# An antibody Fv against a bacterial SpoVG family protein

The target is a bacterial SpoVG family protein with the sequence: MDSMTLNIPISDVKVRLVNNGTDALVAWASCVVSGAIKLDNIAIRRGQDGSLFLTYPNKRIEPTGRTHSYFHPISSEAAEAVQNAILTQLAALARAAQAQEDRVS

The starting Fv, numbered sequentially along each chain, is: VH: QVQLKQSGAELVRPGASVKLSCKASGYTFTKHYMNWLKKRPGQGLEWIARIDPEDGETYYNENFKDKATLTAEKSSSNVYMQLSSLTSEDSAVYFCARGLSKDGLPPLISFLVWGTGTTVTVSS VL: DIVMTQSQKFMSTSGGDRVSITCKTSQNVGYLVAWFQQKPGQSPKLLIYSALLRDTGVSDRFTGSGSGTEFIFTISYAQSEDLADYFCHQNHALPYTFGAGTKLELK

The predicted pose of the binder on its target:
Amino acid sequence: MDSMTLNIPISDVKVRLVNNGTDALVAWASCVVSGAIKLDNIAIRRGQDGSLFLTYPNKRIEPTGRTHSYFHPISSEAAEAVQNAILTQLAALARAAQAQEDRVS
Amino acid sequence: QVQLKQSGAELVRPGASVKLSCKASGYTFTKHYMNWLKKRPGQGLEWIARIDPEDGETYYNENFKDKATLTAEKSSSNVYMQLSSLTSEDSAVYFCARGLSKDGLPPLISFLVWGTGTTVTVSS
Amino acid sequence: DIVMTQSQKFMSTSGGDRVSITCKTSQNVGYLVAWFQQKPGQSPKLLIYSALLRDTGVSDRFTGSGSGTEFIFTISYAQSEDLADYFCHQNHALPYTFGAGTKLELK
Repeated sequence: MDSMTLNIPISDVKVRLVNNGTDALVAWASCVVSGAIKLDNIAIRRGQDGSLFLTYPNKRIEPTGRTHSYFHPISSEAAEAVQNAILTQLAALARAAQAQEDRVS
Repeated sequence: QVQLKQSGAELVRPGASVKLSCKASGYTFTKHYMNWLKKRPGQGLEWIARIDPEDGETYYNENFKDKATLTAEKSSSNVYMQLSSLTSEDSAVYFCARGLSKDGLPPLISFLVWGTGTTVTVSS
Repeated sequence: DIVMTQSQKFMSTSGGDRVSITCKTSQNVGYLVAWFQQKPGQSPKLLIYSALLRDTGVSDRFTGSGSGTEFIFTISYAQSEDLADYFCHQNHALPYTFGAGTKLELK
């Protein structure tokens, strides 16, 4: 029992910023899970407090208006693995952009 | 080169006020929040507040809202912090610090470039 | 406020050894932890951001790990220039908060 370890490697992370940064939608992301499954069209969103979170592709179900994800992590470990990989890539891109701006200024 | 130059050491009496300055150069002043921080020996850093130099909007740590007042002067690329009603507890080194640009994304790194530090000593 | 706890105030090294510093947080902060180095009379220097990433020009002897509420900063081969204060910082929520620091000393 104790020998089972959930390992959720996340790779090939790509982040694409949205042009209009005044909306809650910041960027689109994709990644590969366990070298085998590509997750695409993951949204990076900004909450009212400025914090970032992910939302997964979904559809609205009528008549209730509830949403159902086409895919989503089903454990906290998986959710954190995907979010941390994507937000870490966003942080690295932001840091690299700042270094370039500081060099040119 | 990006630089934050801070004003010189201050020796002040209890009950007085002092105004510290932080001169920014080498980047677009209005694109970044400016933060102020306090460091006392044997204690961790404390974040005091930040200011948006574009419009002067401030956000204060609750513990410092009655102690510190931040202002910015765009024409000279200076940020100022006034400390009021000084006591011995205000004796510390004070730093200004800049992070990533505030445009487009939340500031994912808040303290990337640090000022030189200003020592304030409050003595009776 | 999010409390950042570094349980060790001091650590000693003889040089060449591995040094690890733990930072615990009172709330889940994801990966939004940074590590700073500060030498006497100097300004802090950013070493690690997003728990894992080294800033430009930082030696690969410095590594960060962890997520959520427990973070570890490691120096893989301590050298004399590494004698300094080291502290963690969370960038998850205002007010920004810091660990009290760990002073690395020569044994």

Every structure and binding outcome described here comes from prediction, and none has been measured.

## CDR-H3 and the flanking loops

The first variant has tryptophan in place of heavy-chain Tyr27, phenylalanine in place of Leu105 and tyrosine in place of Ile109, with glutamate in place of light-chain Tyr31. It should bind far less tightly than the parent sequence, here the starting design. In the parent, Leu105, Ile109 and Tyr31 rest against target Leu90, Arg95 and Asn84, respectively. The variant has no reliable modelled pose, so the loss cannot be traced to one mutation.

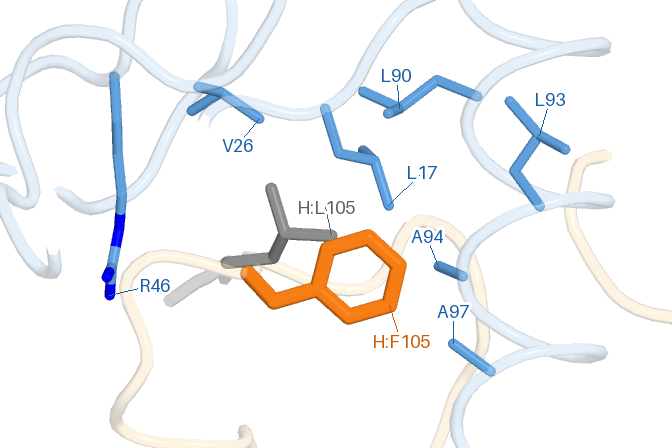
Phenylalanine in place of heavy-chain Leu105 near target Leu17, Val26, Leu90 and Ala94, with the old side chain gray, the new one orange and target residues blue. The close-ups each come from a single predicted structure, whose polar contacts are dashed; the text goes by what most predictions agree on, which may be fewer bonds.

The next variant carries heavy-chain phenylalanine in place of Tyr27, asparagine in place of Arg98 and isoleucine in place of Leu105, plus serine in place of light-chain Asn28. It is predicted to bind much worse, and its placement is uncertain. Neutral asparagine cannot reproduce the salt bridge from Arg98 to target Asp102, and serine may be too short to inherit the hydrogen bond from Asn28 to target Glu80.

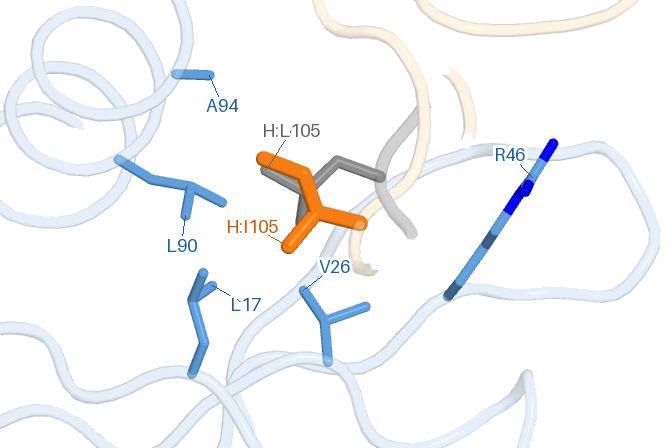
Isoleucine in place of heavy-chain Leu105, with target Leu17, Val26, Leu90 and Ala94.

Proline in place of heavy-chain Ser101 and glycine in place of Pro106 are combined with phenylalanine in place of both light-chain Tyr31 and Leu53. Predicted target engagement is reduced, with no dependable pose. In the parent, the Ser101 backbone hydrogen-bonds to target Gln98 and Pro106 meets target Leu52. Moving a proline changes where a loop can bend, which may disturb both contacts.

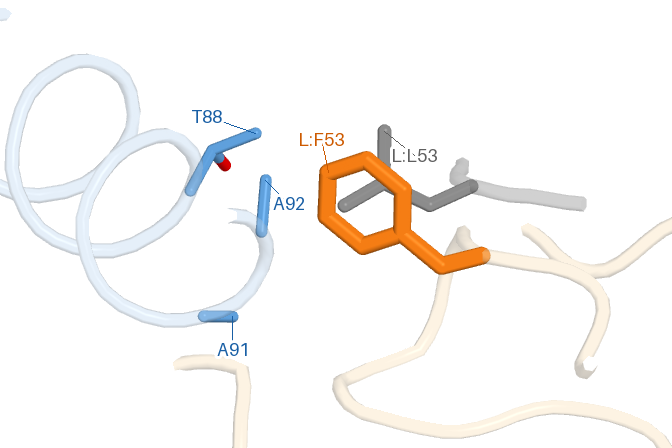
Phenylalanine in place of light-chain Leu53, with target Thr88, Ala91 and Ala92.

## The helical face from target Thr88 to Gln98

Alanine in place of heavy-chain Leu100, together with aspartate in place of light-chain Leu53, appears to disfavor predicted binding strongly. Leu100 ordinarily lies against target Ala94, Arg95 and Gln98, while Leu53 covers target Thr88 and Ala92. The new arrangement is unresolved, but alanine offers less nonpolar surface, and aspartate would bring a charge to a patch with nothing to balance it.

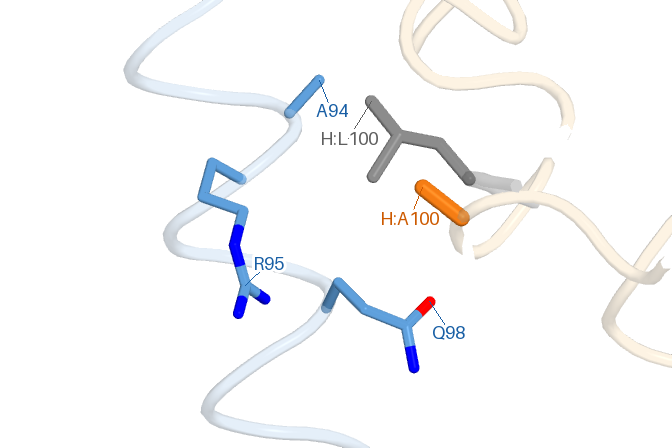
Alanine in place of heavy-chain Leu100, with target Ala94, Arg95 and Gln98.

Tryptophan in place of heavy-chain Leu100 and aspartate in place of heavy-chain Leu112 raise the prospect of a large affinity loss in the model. Both leucines touch target Arg95 in the parent, and the variant finds no convincing pose. Aspartate might seem a natural partner for arginine, but light-chain Asp55 already supplies that salt bridge, and the leucines probably serve to cover the arginine's hydrocarbon stem.

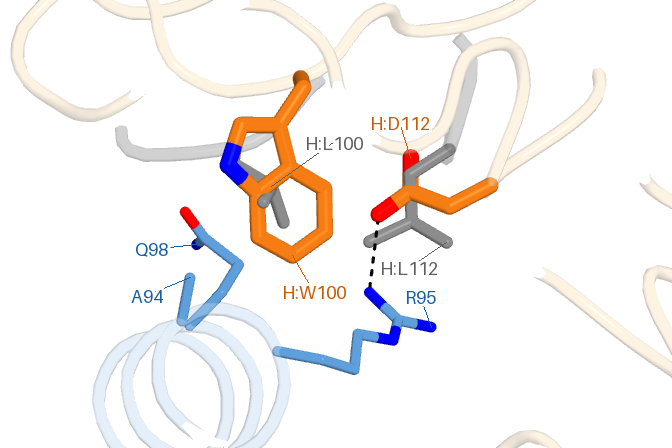
Tryptophan in place of heavy-chain Leu100 and aspartate in place of Leu112, with target Ala94, Arg95 and Gln98.

## CDR-L1 and the surface around target Asn84

A variant with heavy-chain tyrosine in place of Pro106 and leucine in place of Phe111, and light-chain lysine in place of Gly30 and phenylalanine in place of Tyr31, should bind more tightly than the parent sequence. Where Tyr31 met only target Asn84, Phe31 also reaches Leu87 and Thr88, a less polar surface that plausibly suits a ring without a hydroxyl. Lys30 brushes target Glu80, Gln83 and Asn84, bringing positive charge near an acid.

Neither Tyr106 nor Leu111 holds a persistent contact. However, heavy-chain Leu108 takes over the contact with target Leu52, Leu105 gains target Ala94, and the Gly26 backbone hydrogen-bonds to target Ser105. Credit cannot be divided among the mutations, and all four pass into the new parent sequence.

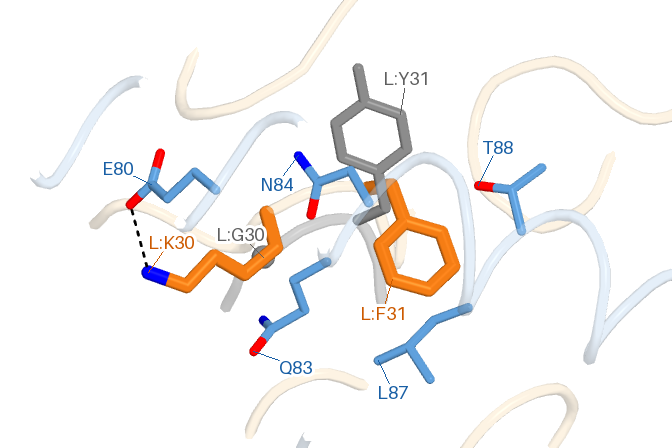
Phenylalanine in place of light-chain Tyr31 and lysine in place of Gly30, with target Glu80, Gln83, Asn84, Leu87 and Thr88.

With glutamate in place of heavy-chain Ile109 and histidine in place of light-chain Lys30, the Fv is predicted to bind much worse. His30 gains a hydrogen bond to target Glu80, but Glu109 gives up the isoleucine's contact with target Arg95, and heavy-chain Leu108 loses target Leu90. The new hydrogen bond seemingly cannot make up for the lost nonpolar packing.

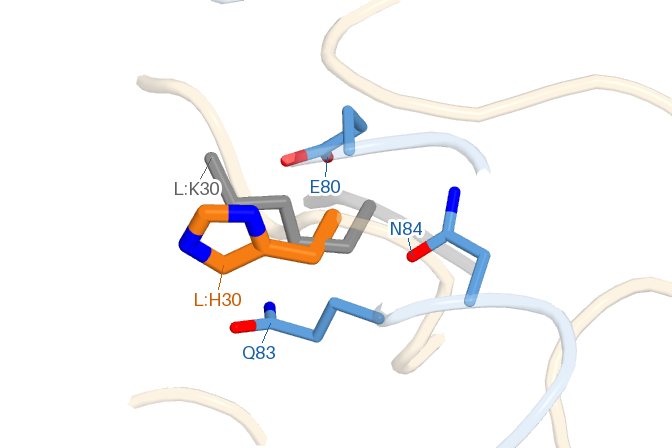
Histidine in place of light-chain Lys30, with target Glu80, Gln83 and Asn84.

## Around target Ala91 and Arg95

Heavy-chain glutamate in place of Leu100, asparagine in place of Gly104 and phenylalanine in place of Tyr106 accompany arginine in place of light-chain Tyr49. Computed engagement is sharply reduced, and no trustworthy pose emerges. The framework residue Tyr49 normally lies over target Ala91 and Arg95, where a second arginine could be repelled. Asparagine may also restrict the backbone at Gly104, which hydrogen-bonds to target Arg46.

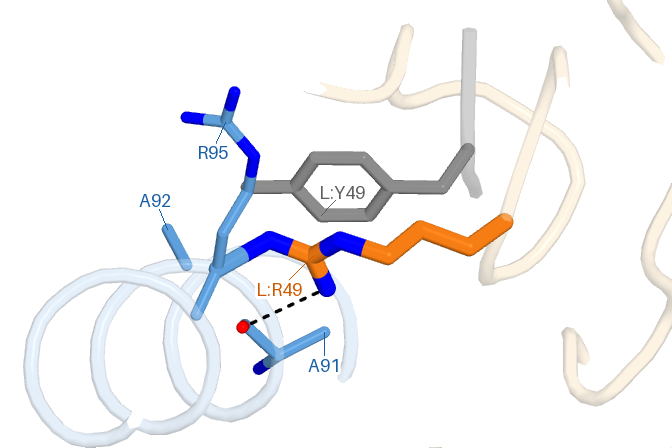
Arginine in place of light-chain Tyr49, with target Ala91, Ala92 and Arg95.

Taken together, asparagine in place of heavy-chain Leu112 and phenylalanine in place of light-chain Leu52 weigh heavily against predicted binding. These leucines contact target Arg95 and Thr88, respectively. Without a credible pose the cause stays open, although both replacements tried for Leu112, aspartate and asparagine, exchange a nonpolar side chain for a polar one.

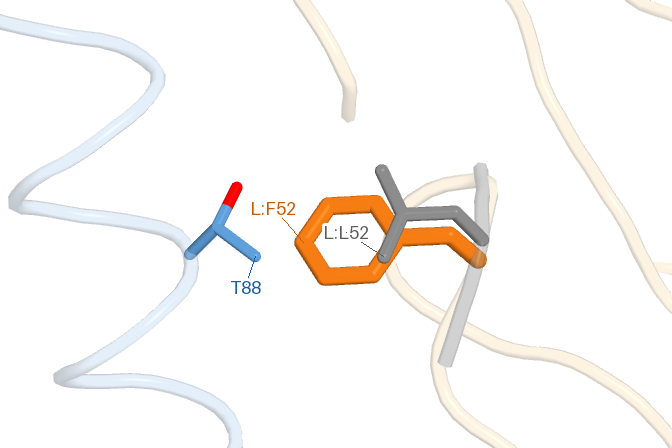
Phenylalanine in place of light-chain Leu52, laid onto the parent's pose beside target Thr88.

Heavy-chain isoleucine in place of Gly26 and tryptophan in place of Leu100, with light-chain arginine in place of Lys30 and serine in place of Tyr49, point to a large loss of predicted affinity. The binder cannot be placed with assurance. Serine removes the ring over target Ala91 and Arg95, tryptophan may not fit beside target Ala94 and Gln98, and isoleucine could strain the backbone that bonds to target Ser105.

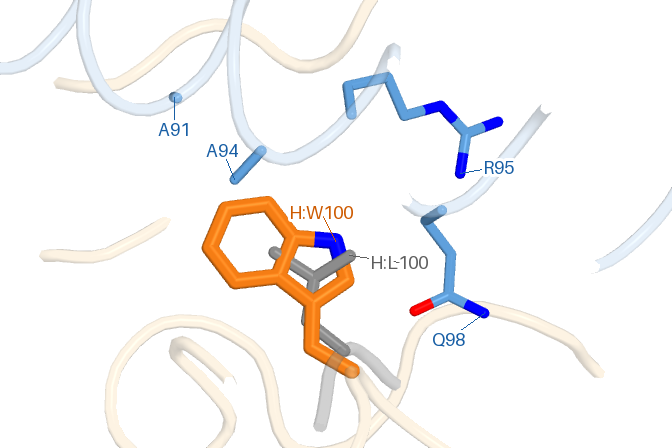
Tryptophan in place of heavy-chain Leu100, with target Ala91, Ala94, Arg95 and Gln98.

## The polar ends of the interface

Another variant has heavy-chain lysine in place of Arg98 and isoleucine in place of Leu105, and light-chain leucine in place of Asn28 and threonine in place of Leu52. It should bind far less tightly than the parent sequence. Lys98 keeps the charge but loses the salt bridge to target Asp102, and heavy-chain Val2 and Gly26 lose their nearby contacts. Leu28 has no side-chain hydrogen bond to offer target Glu80, and Thr52 only grazes target Thr88.

Ile105, meanwhile, leaves target Ala94 but reaches Leu17 and Val26, and takes over from Gly104 the backbone bond to target Arg46. These and other local gains apparently do not offset the release of polar contacts at both ends of the site.

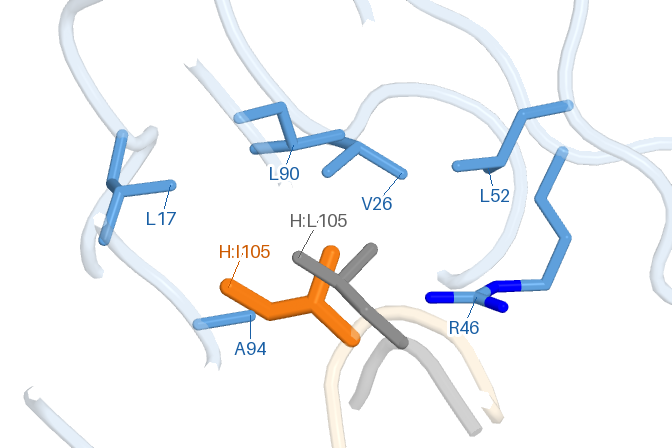
Isoleucine in place of heavy-chain Leu105, with target Leu17, Val26, Arg46, Leu90 and Ala94.

Heavy-chain lysine in place of Tyr27 and phenylalanine in place of Leu100, with light-chain glutamine in place of Asn28 and asparagine in place of Tyr49, give a variant expected to bind much worse. Its pose is undetermined. The longer glutamine may misalign the bond to target Glu80, while the mutations at Leu100 and Tyr49 again alter both chains' hold on the target helix.

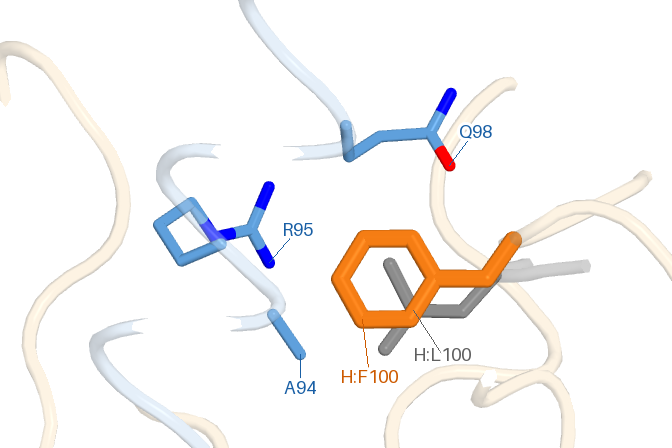
Phenylalanine in place of heavy-chain Leu100, with target Ala94, Arg95 and Gln98.

## The light-chain loops and CDR-H3

Serine in place of heavy-chain Asp103 and tyrosine in place of light-chain Leu52 reduce predicted engagement. Ser103 loses the aspartate's marginal contact with target Arg46, and perhaps some charge attraction with it. Tyr52 merely skims target Asn84 and Thr88, so its larger ring seems to add nothing to the leucine's fit against Thr88.

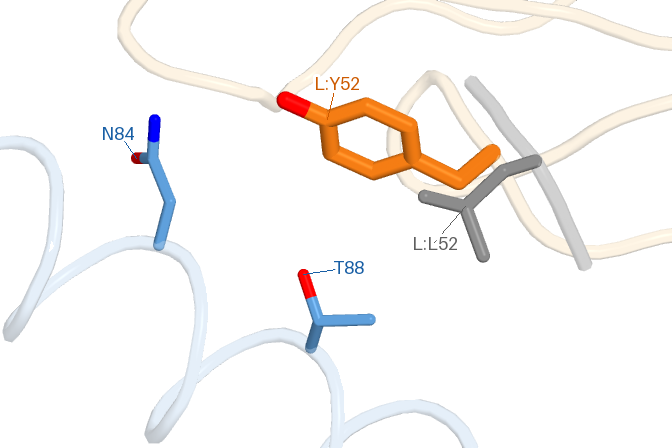
Tyrosine in place of light-chain Leu52, with target Asn84 and Thr88.

Glutamate in place of heavy-chain Ile109, paired with leucine in place of light-chain Phe31, appears to disfavor modelled binding. Glu109 again fails to engage target Arg95, and the smaller Leu31 keeps target Asn84 and Thr88 but misses Leu87. The pose shifts: light-chain Lys30 reaches target Leu52, and heavy-chain Leu105 trades target Leu90 for Leu17. The original side chains may therefore help seat the Fv on the helix.

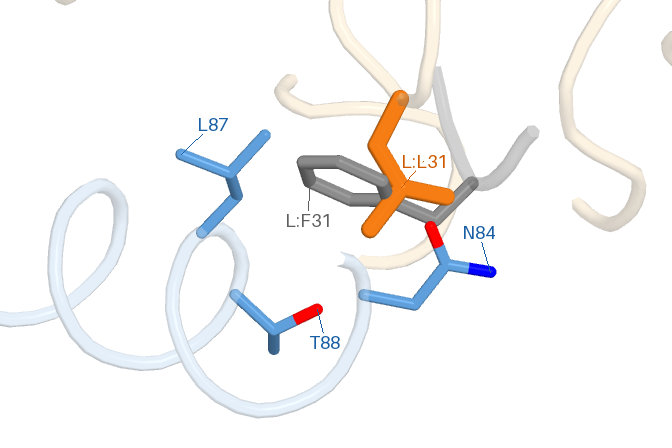
Leucine in place of light-chain Phe31, with target Asn84, Leu87 and Thr88.

Heavy-chain alanine in place of Tyr27 and tryptophan in place of Tyr106, with light-chain lysine in place of Ser50 and phenylalanine in place of Leu53, signal a large drop in predicted affinity. No firm pose is obtained. Neither tyrosine makes substantial target contact in the parent, but Ser50 borders target Ala91 and Leu53 sits against target Thr88 and Ala92, where larger side chains may lack room.

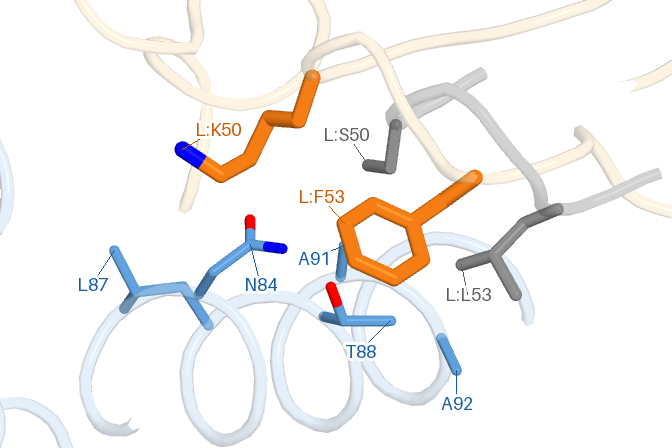
Phenylalanine in place of light-chain Leu53 and lysine in place of Ser50, with target Thr88, Ala91 and Ala92.

A variant with phenylalanine in place of heavy-chain Leu105 and valine in place of light-chain Leu52 should bind more tightly than the parent sequence. Phe105 retains target Leu90 and Ala94 and extends to Leu17 and Val26, spanning a hydrophobic patch between helix and strands. Val52 keeps only a light touch on target Thr88. The ring is the likelier source of the gain, although it is not tested alone and also appears in the first variant, where its companions or the earlier parent may have masked any benefit. Both mutations are carried forward.

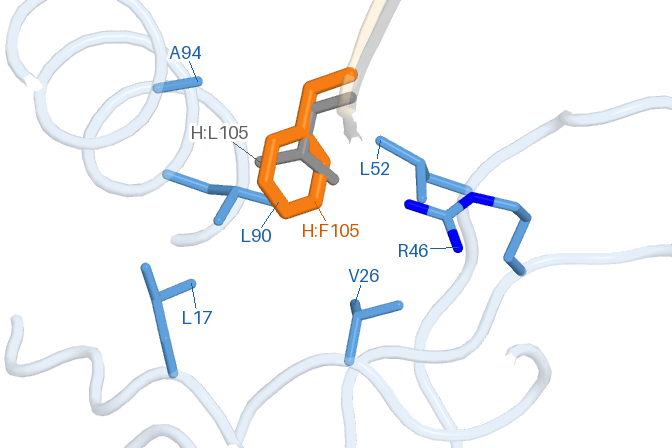
Phenylalanine in place of heavy-chain Leu105, with target Leu17, Val26, Leu90 and Ala94.

## What the target asks of a binder

This last variant is the best overall and is predicted to bind far better than the starting design, with moderate confidence in its interface. It carries heavy-chain Phe105, Tyr106 and Leu111 and light-chain Lys30, Phe31 and Val52.

Its sequence is: VH: QVQLKQSGAELVRPGASVKLSCKASGYTFTKHYMNWLKKRPGQGLEWIARIDPEDGETYYNENFKDKATLTAEKSSSNVYMQLSSLTSEDSAVYFCARGLSKDGFYPLISLLVWGTGTTVTVSS VL: DIVMTQSQKFMSTSGGDRVSITCKTSQNVKFLVAWFQQKPGQSPKLLIYSAVLRDTGVSDRFTGSGSGTEFIFTISYAQSEDLADYFCHQNHALPYTFGAGTKLELK

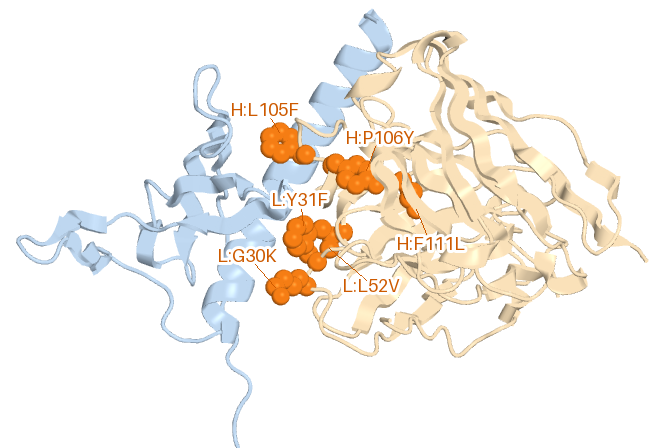
The whole final complex, with the target pale blue, the binder pale orange and the side chains that differ from the start as orange spheres.

The predictions favor nonpolar coverage along the target helix. This comes from phenylalanine at heavy-chain 105 and light-chain 31, leucine at heavy-chain 100 and 108 and light-chain 53, and tyrosine at light-chain 49. Target Arg95 is best served by heavy-chain Ile109 and Leu112 against its side chain, with light-chain Asp55 pairing its charge.

Polar contacts are favored at the edges. Heavy-chain Arg98 pairs with target Asp102, the backbone of heavy-chain Asp103 and Gly104 bonds to target Arg46, and light-chain Asn28 and Lys30 engage target Glu80, the lysine through a salt bridge in the final model.

Because mutations always come in groups, the cautions are inferences. The predictions argue against polar or acidic residues at heavy-chain 109 and 112, aromatic rings at light-chain 52 and 53, and the replacements tried for heavy-chain Arg98 and Leu100 or light-chain Asn28 and Tyr49.